# Designing a minibinder against a DUF2867 domain-containing protein

A tyrosine on a helix lined with leucines and arginines marks this site on a DUF2867 domain-containing protein from Sphingomonadales. The starting binder has 66 residues and three helices. All structures and binding effects here are computed predictions, with no experimental measurements behind them.

Target sequence: MAGIAACDVPEGSLLAGFGGPEDYRDCFCREVPGTVFLPEYIERFYCSIAFRPERLVLTLMGRGASSKDARALARGETDHIAVWKVIERRDTQILLESAGTGTASWLAVEPLGDGTRLFFGSWVGKPERPVMLALYRLHRLYSRILLGGC

Starting binder: DEDDELTEEDKEILKEIVKELIKEFKKAKNDKKKLKKFQKEALKKYGRYSQALFLLVYEKLKKEAQ

Backbone model:
Amino acid sequence: MAGIAACDVPEGSLLAGFGGPEDYRDCFCREVPGTVFLPEYIERFYCSIAFRPERLVLTLMGRGASSKDARALARGETDHIAVWKVIERRDTQILLESAGTGTASWLAVEPLGDGTRLFFGSWVGKPERPVMLALYRLHRLYSRILLGGC
Amino acid sequence: DEDDELTEEDKEILKEIVKELIKEFKKAKNDKKKLKKFQKEALKKYGRYSQALFLLVYEKLKKEAQ
């Protein structure tokens, strides 16, 4: 995955502050050229080619996320998309929870010289078990694929 | 990096989970009420990973149809 790195969860972030200190978190980052504001990043994430297979599966399951839904979320016009609901949004970061699953997703942008660092992180509040380790690794692989599409 | 790669044991665990999900999906696929229940239970049990698991289920079913 060129240009994608696992990174520490930024201190003071919505991701760092959500849940308990020992809950599972991961965070990935990627640097892209130019200035990317949070609304643009949100739209890129949910409209990306990498996310399209998930949109198809969600649509077949009756929980679709159209490009119109993604743009509405990006503009702050709605507090939900598909199975995710916004817990908190700030100028440069947004935290969404997947209802009933005990998981959350975090998207953030950070200026970096002439470019922008994009973050994608996750939180899981359930205890780890052996089968959960396999699922966490699958999730981390998928997270890298999703971020790579932005 | 090692945390991001699937071990052979991980692959065997995931294969068994996918197998069970396909079995449950096939029981529900022709009944919208049963399909919604299947979705809810999978999301409750596996959280966000159920979407990645559903992608694996989709790919395996697509392969079987070829």

Each trial edits the template, meaning the best design so far, and is compared with it.

## Trial 1: L55V

Binder L55, in helix 3, rests against target P53 and Y142. Shortening it to valine is predicted to improve binding, and the edit enters the template. V55 keeps both partners and adds target E54, so a compact side chain may fit more closely here.

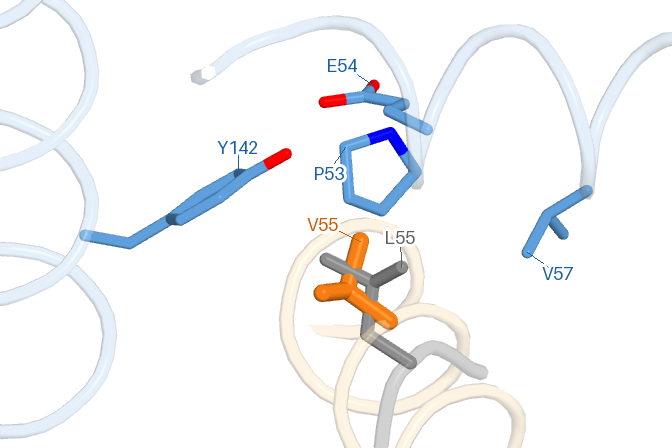
L55V beside target P53, E54, V57 and Y142, with the old side chain gray, the new one orange and target residues blue. In every panel, a dashed line is a polar contact in that particular model; only those that persist from model to model count as bonds in the text.

## Trial 2: Q51I

Isoleucine replaces binder Q51, a helix 3 residue lying against target E54. Predicted binding is reduced, and glutamine stays. I51 still touches E54, but a branched hydrocarbon probably suits this acidic neighbor less well than a flexible amide does.

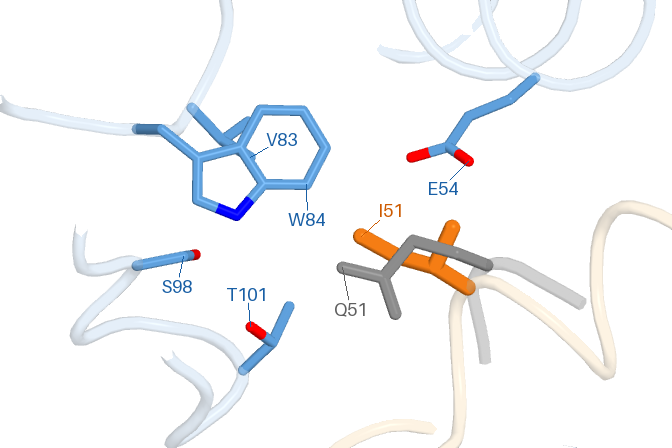
Q51I with target E54, V83, W84, S98 and T101.

## Trial 3: D4S/E59D

Binder D4, in the N-terminal loop, forms salt bridges with target R140 and R144, while binder E59 in helix 3 grazes target P53. Together, D4S/E59D is predicted to be neutral and is not kept. S4 touches R140 without either salt bridge, and D59 has no stable partner. Binder D3 now meets R140, which may offset the loss.

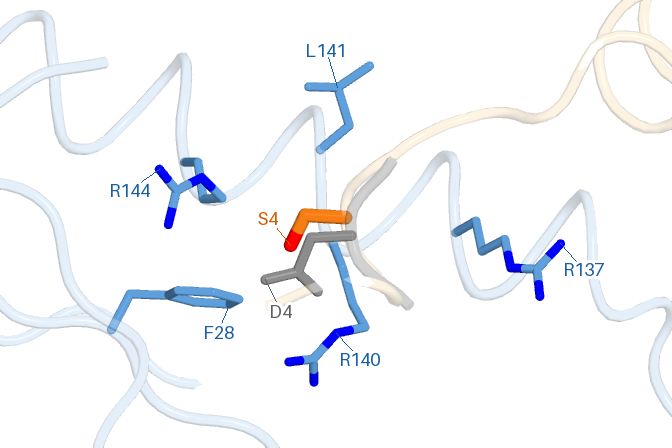
D4S with target F28, R137, R140, L141 and R144.

## Trial 4: K45W

Binder K45 in helix 2, only lightly in touch with target R129, becomes tryptophan. This is predicted to impair binding severely, so the template stands. The variant cannot be placed reliably on the target. The large ring may crowd the interface edge, though lysine's marginal contact does not explain so large an effect.

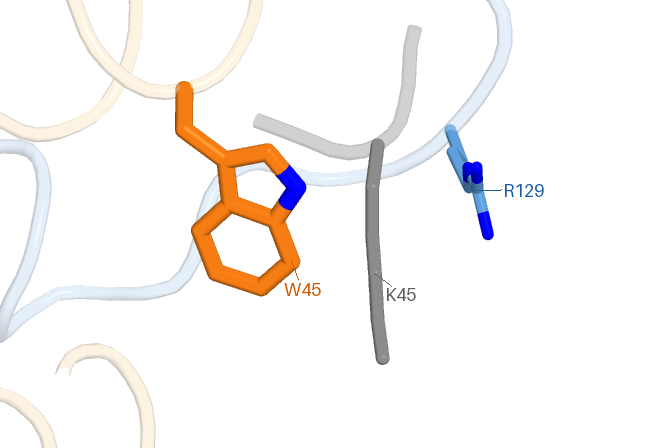
K45W near target R129, with the variant laid onto the earlier design's pose.

## Trial 5: A52T

Threonine takes the place of binder A52, which sits against target L138 and Y142 from helix 3. Predicted binding is greatly reduced, and the edit is dropped. No dependable bound arrangement emerges. A plausible cause is the cost of burying a hydroxyl group between leucine and an aromatic ring.

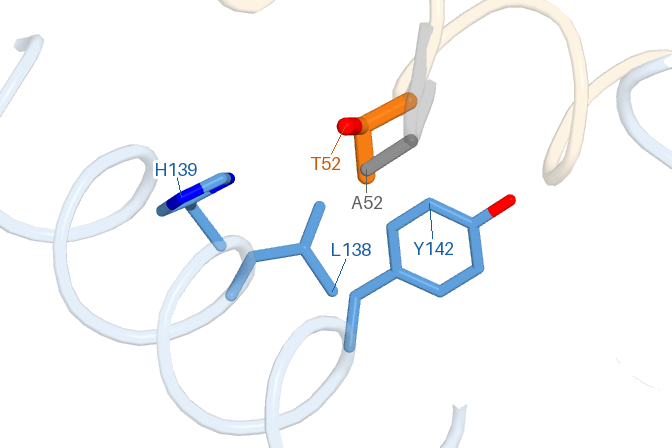
A52T with target L138, H139 and Y142.

## Trial 6: D10E

Binder D10 in helix 1 touches target A134 and forms a salt bridge with target R137. Lengthening it to glutamate is predicted to be strongly deleterious, and aspartate is retained. E10 preserves both interactions, so its own contacts do not explain the result. Binder D4 no longer rests on target R140, nor binder I17 on target M132, suggesting that the extra length shifts the binder.

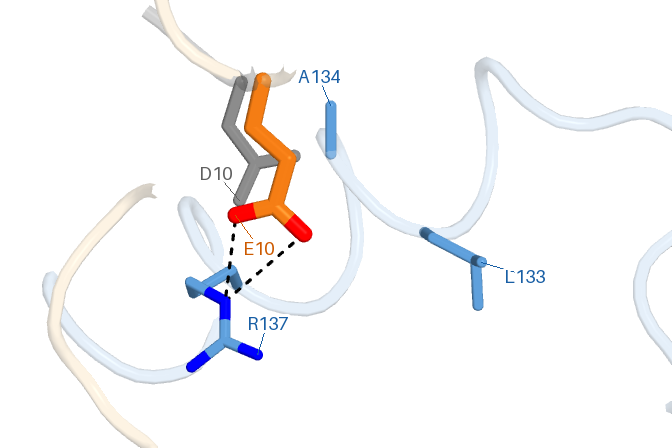
D10E with target L133, A134 and R137, the old binder laid onto the new pose.

## Trial 7: R48P

Binder R48, in the loop before helix 3, lies against target T103, V124 and H139 and hydrogen-bonds to target S122 and H139. With proline here, predicted binding is improved, and the edit is carried forward. P48 keeps only the T103 and V124 contacts. Stiffening the loop, or removing a positive charge near an arginine-rich surface, may outweigh the lost hydrogen bonds.

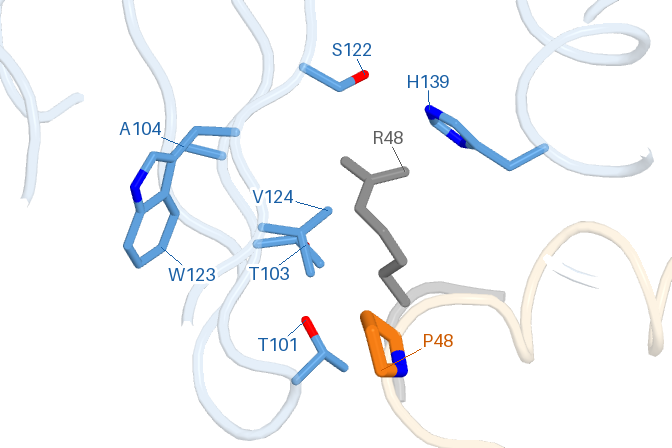
R48P among target residues including T103, S122, V124 and H139.

## Trial 8: D3N

Binder D3, in the N-terminal loop, just brushes target R137 and R140. Swapping it for asparagine leaves predicted binding essentially unchanged, and the template keeps D3. N3 makes no lasting contact, consistent with a peripheral charge that contributes little.

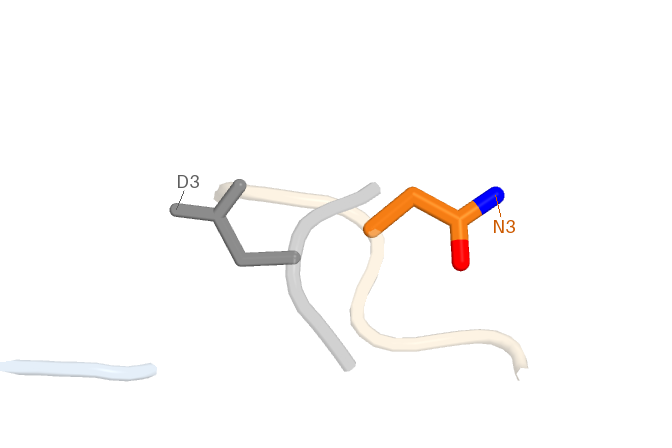
D3N with the old binder laid onto the new pose and no target residue close enough to draw.

## Trial 9: A52V

Binder A52, still against target L138 and Y142, now becomes valine. The edit is predicted to be beneficial and joins the template. V52 keeps the same partners. Binder F25 gains contact with target L60 and binder E59 with target P53, while binder L53 loses target L138 and binder V55 loses P53. Valine is shaped like threonine but has a methyl in place of the hydroxyl, so this spot appears to welcome extra bulk provided it is nonpolar.

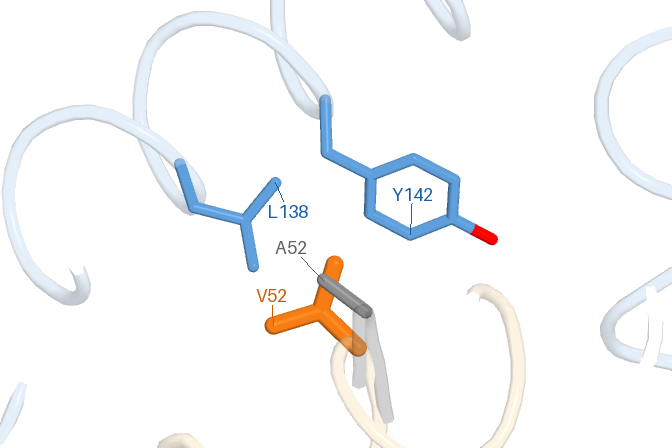
A52V with target L138 and Y142.

## Trial 10: D10R

Arginine reverses the charge of binder D10, the neighbor of target A134 and salt-bridge partner of target R137. Predicted binding is sharply reduced, and the edit is discarded. How this variant would sit on the target is uncertain. Repulsion from R137 is a likely factor, and the glutamate result suggests that length matters too.

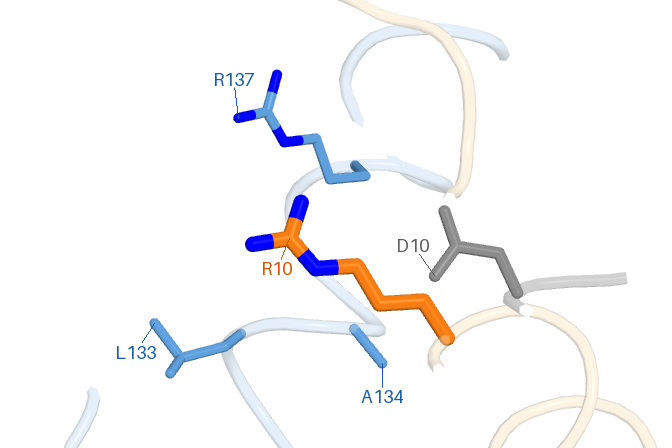
D10R with target L133, A134 and R137.

## Trial 11: F25K

Binder F25 in helix 1 leans on target L60. Lysine here is predicted to impair binding, so phenylalanine remains. K25 finds no steady partner, binder L35 and F38 part from target M61, and binder V55 parts from target Y142. The ring may support a hydrophobic cluster that reaches beyond its own contact.

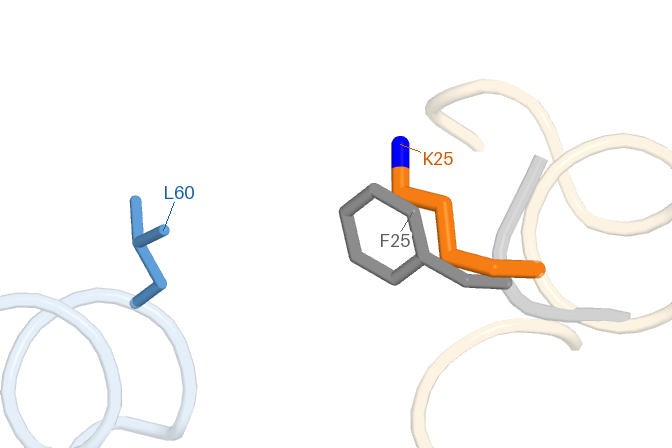
F25K beside target L60.

## Trial 12: L56M

Methionine replaces binder L56, which meets target L138 from helix 3. The change is predicted to be highly deleterious and is not adopted. M56 still reaches L138, while binder V55 trades target Y142 for target P53. Leucine's branched shape may help seat the helix, although these small shifts hardly account for the size of the loss.

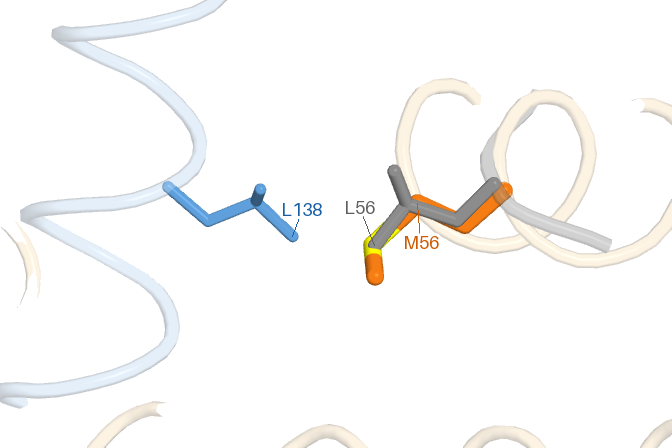
L56M beside target L138.

## Trial 13: Q39F/Y49F

Binder Q39 in helix 2 touches target M61, and binder Y49 in helix 3 lies among target V124, V131, L135 and H139. Changing both to phenylalanine is predicted to improve binding, and both enter the template. F39 spans target L60 and M61, while F49 exchanges V124 for target Y136. Binder I17, F25 and L35 lose their respective contacts with target M132, L60 and M61. Each edit removes a polar group from largely hydrophobic surroundings, which probably helps, but neither can be credited separately.

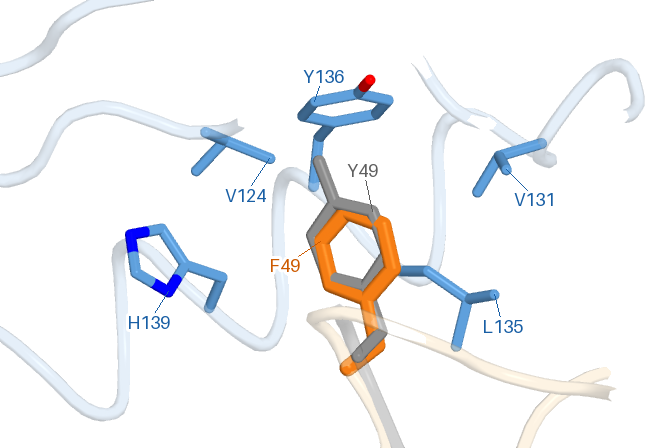
Y49F with target V124, V131, L135, Y136 and H139.

## Trial 14: F49V/V52Q

Binder F49 contacts target V131, L135, Y136 and H139, and binder V52 contacts target L138 and Y142. With F49V/V52Q, predicted binding is much reduced, and neither edit is kept. V49 reaches only L135. Q52 retains its neighbors and adds a hydrogen bond to H139. Lost aromatic packing, a buried amide or both could be responsible, and the new hydrogen bond evidently does not compensate.

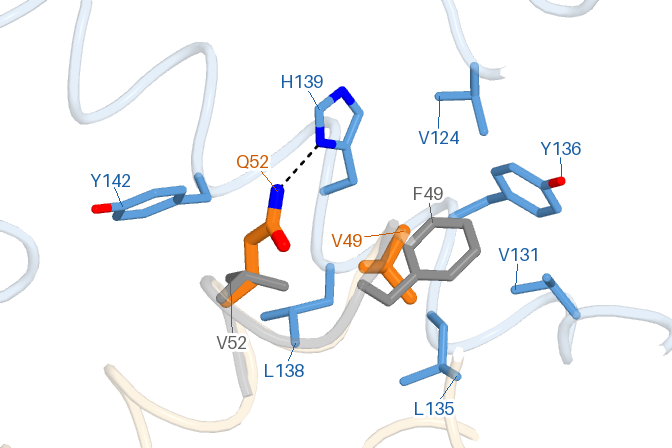
F49V/V52Q among target residues including V131, L135, Y136, L138, H139 and Y142.

## Trial 15: K45E

Binder K45, which has no persistent target contact in this template, becomes glutamate. The edit is predicted to be neutral, so lysine stays. E45 forms a salt bridge with target R129, and binder D1 gains one with target R144. Such pairs at the rim probably yield little because water competes for the charges.

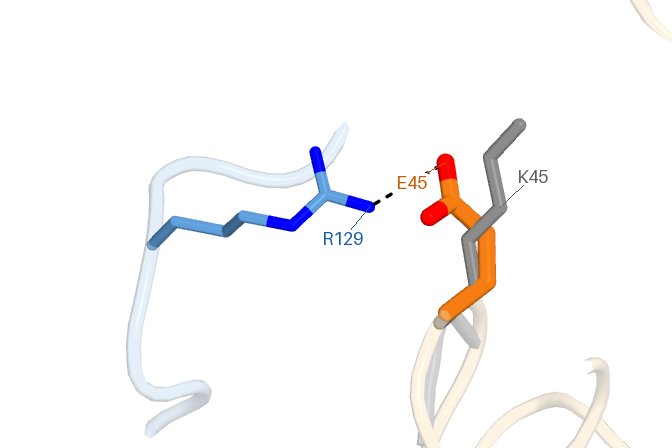
K45E beside target R129.

## Trial 16: K29V

Valine replaces binder K29, a helix 1 residue without a regular partner on the target. Predicted binding is about the same, and the template is left as it is. V29 also stays clear of the target, which likely explains the indifference.

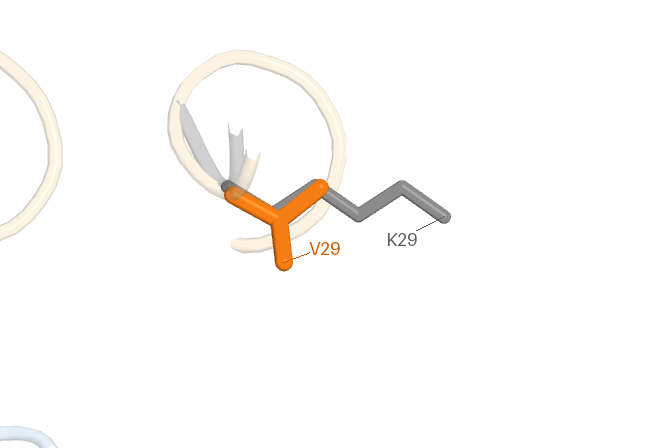
K29V, with no target residue near enough to be drawn.

## Trial 17: L14V

Binder L14 in helix 1 nestles against target A134 and L138. Trimming it to valine leaves predicted binding effectively unchanged, and leucine is retained. V14 loses A134 but holds L138, which may be enough at this position.

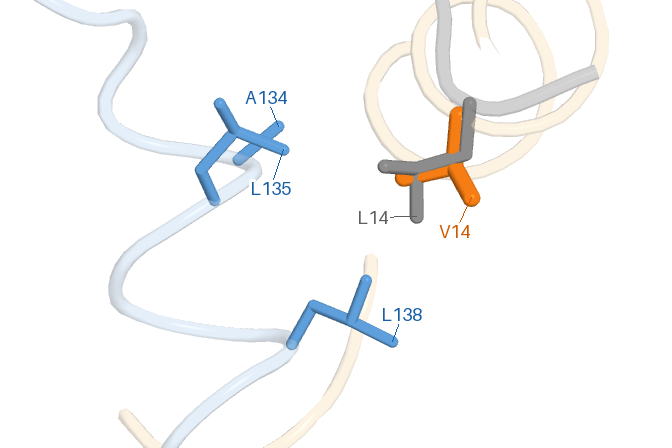
L14V with target A134, L135 and L138.

## The final design

The best design overall is the template from trial 13, carrying Q39F/R48P/Y49F/A52V/L55V. Its predicted binding is greatly improved over the start, and its interface is modelled with confidence.

Final binder: DEDDELTEEDKEILKEIVKELIKEFKKAKNDKKKLKKFFKEALKKYGPFSQVLFVLVYEKLKKEAQ

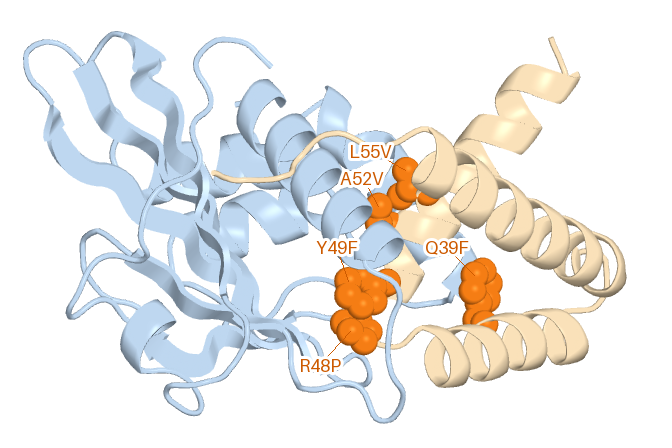
The whole final complex, with the target pale blue, the binder pale orange and side chains that differ from the start as orange spheres.

## What this target wants from a binder

The predictions favor a closely fitted hydrophobic face on binder helix 3: valine at 52 against target L138 and Y142, valine at 55 against target P53, E54 and Y142, and leucine at 56 against L138. Phenylalanines at binder 39 and 49 are favored as a pair, the first covering target L60 and M61 and the second the patch around target L135 and Y136. Around this core, the preferred binder residues are proline at 48, glutamine at 51, phenylalanine at 25, and a short acidic aspartate at 10 facing target R137.

On the binder, the predictions argue against a polar side chain at 52, longer residues at 10, methionine at 56, isoleucine at 51, lysine at 25 and tryptophan at 45. Adding or removing salt bridges at the rim makes little difference to predicted binding, so shape and polarity in the core deserve attention first.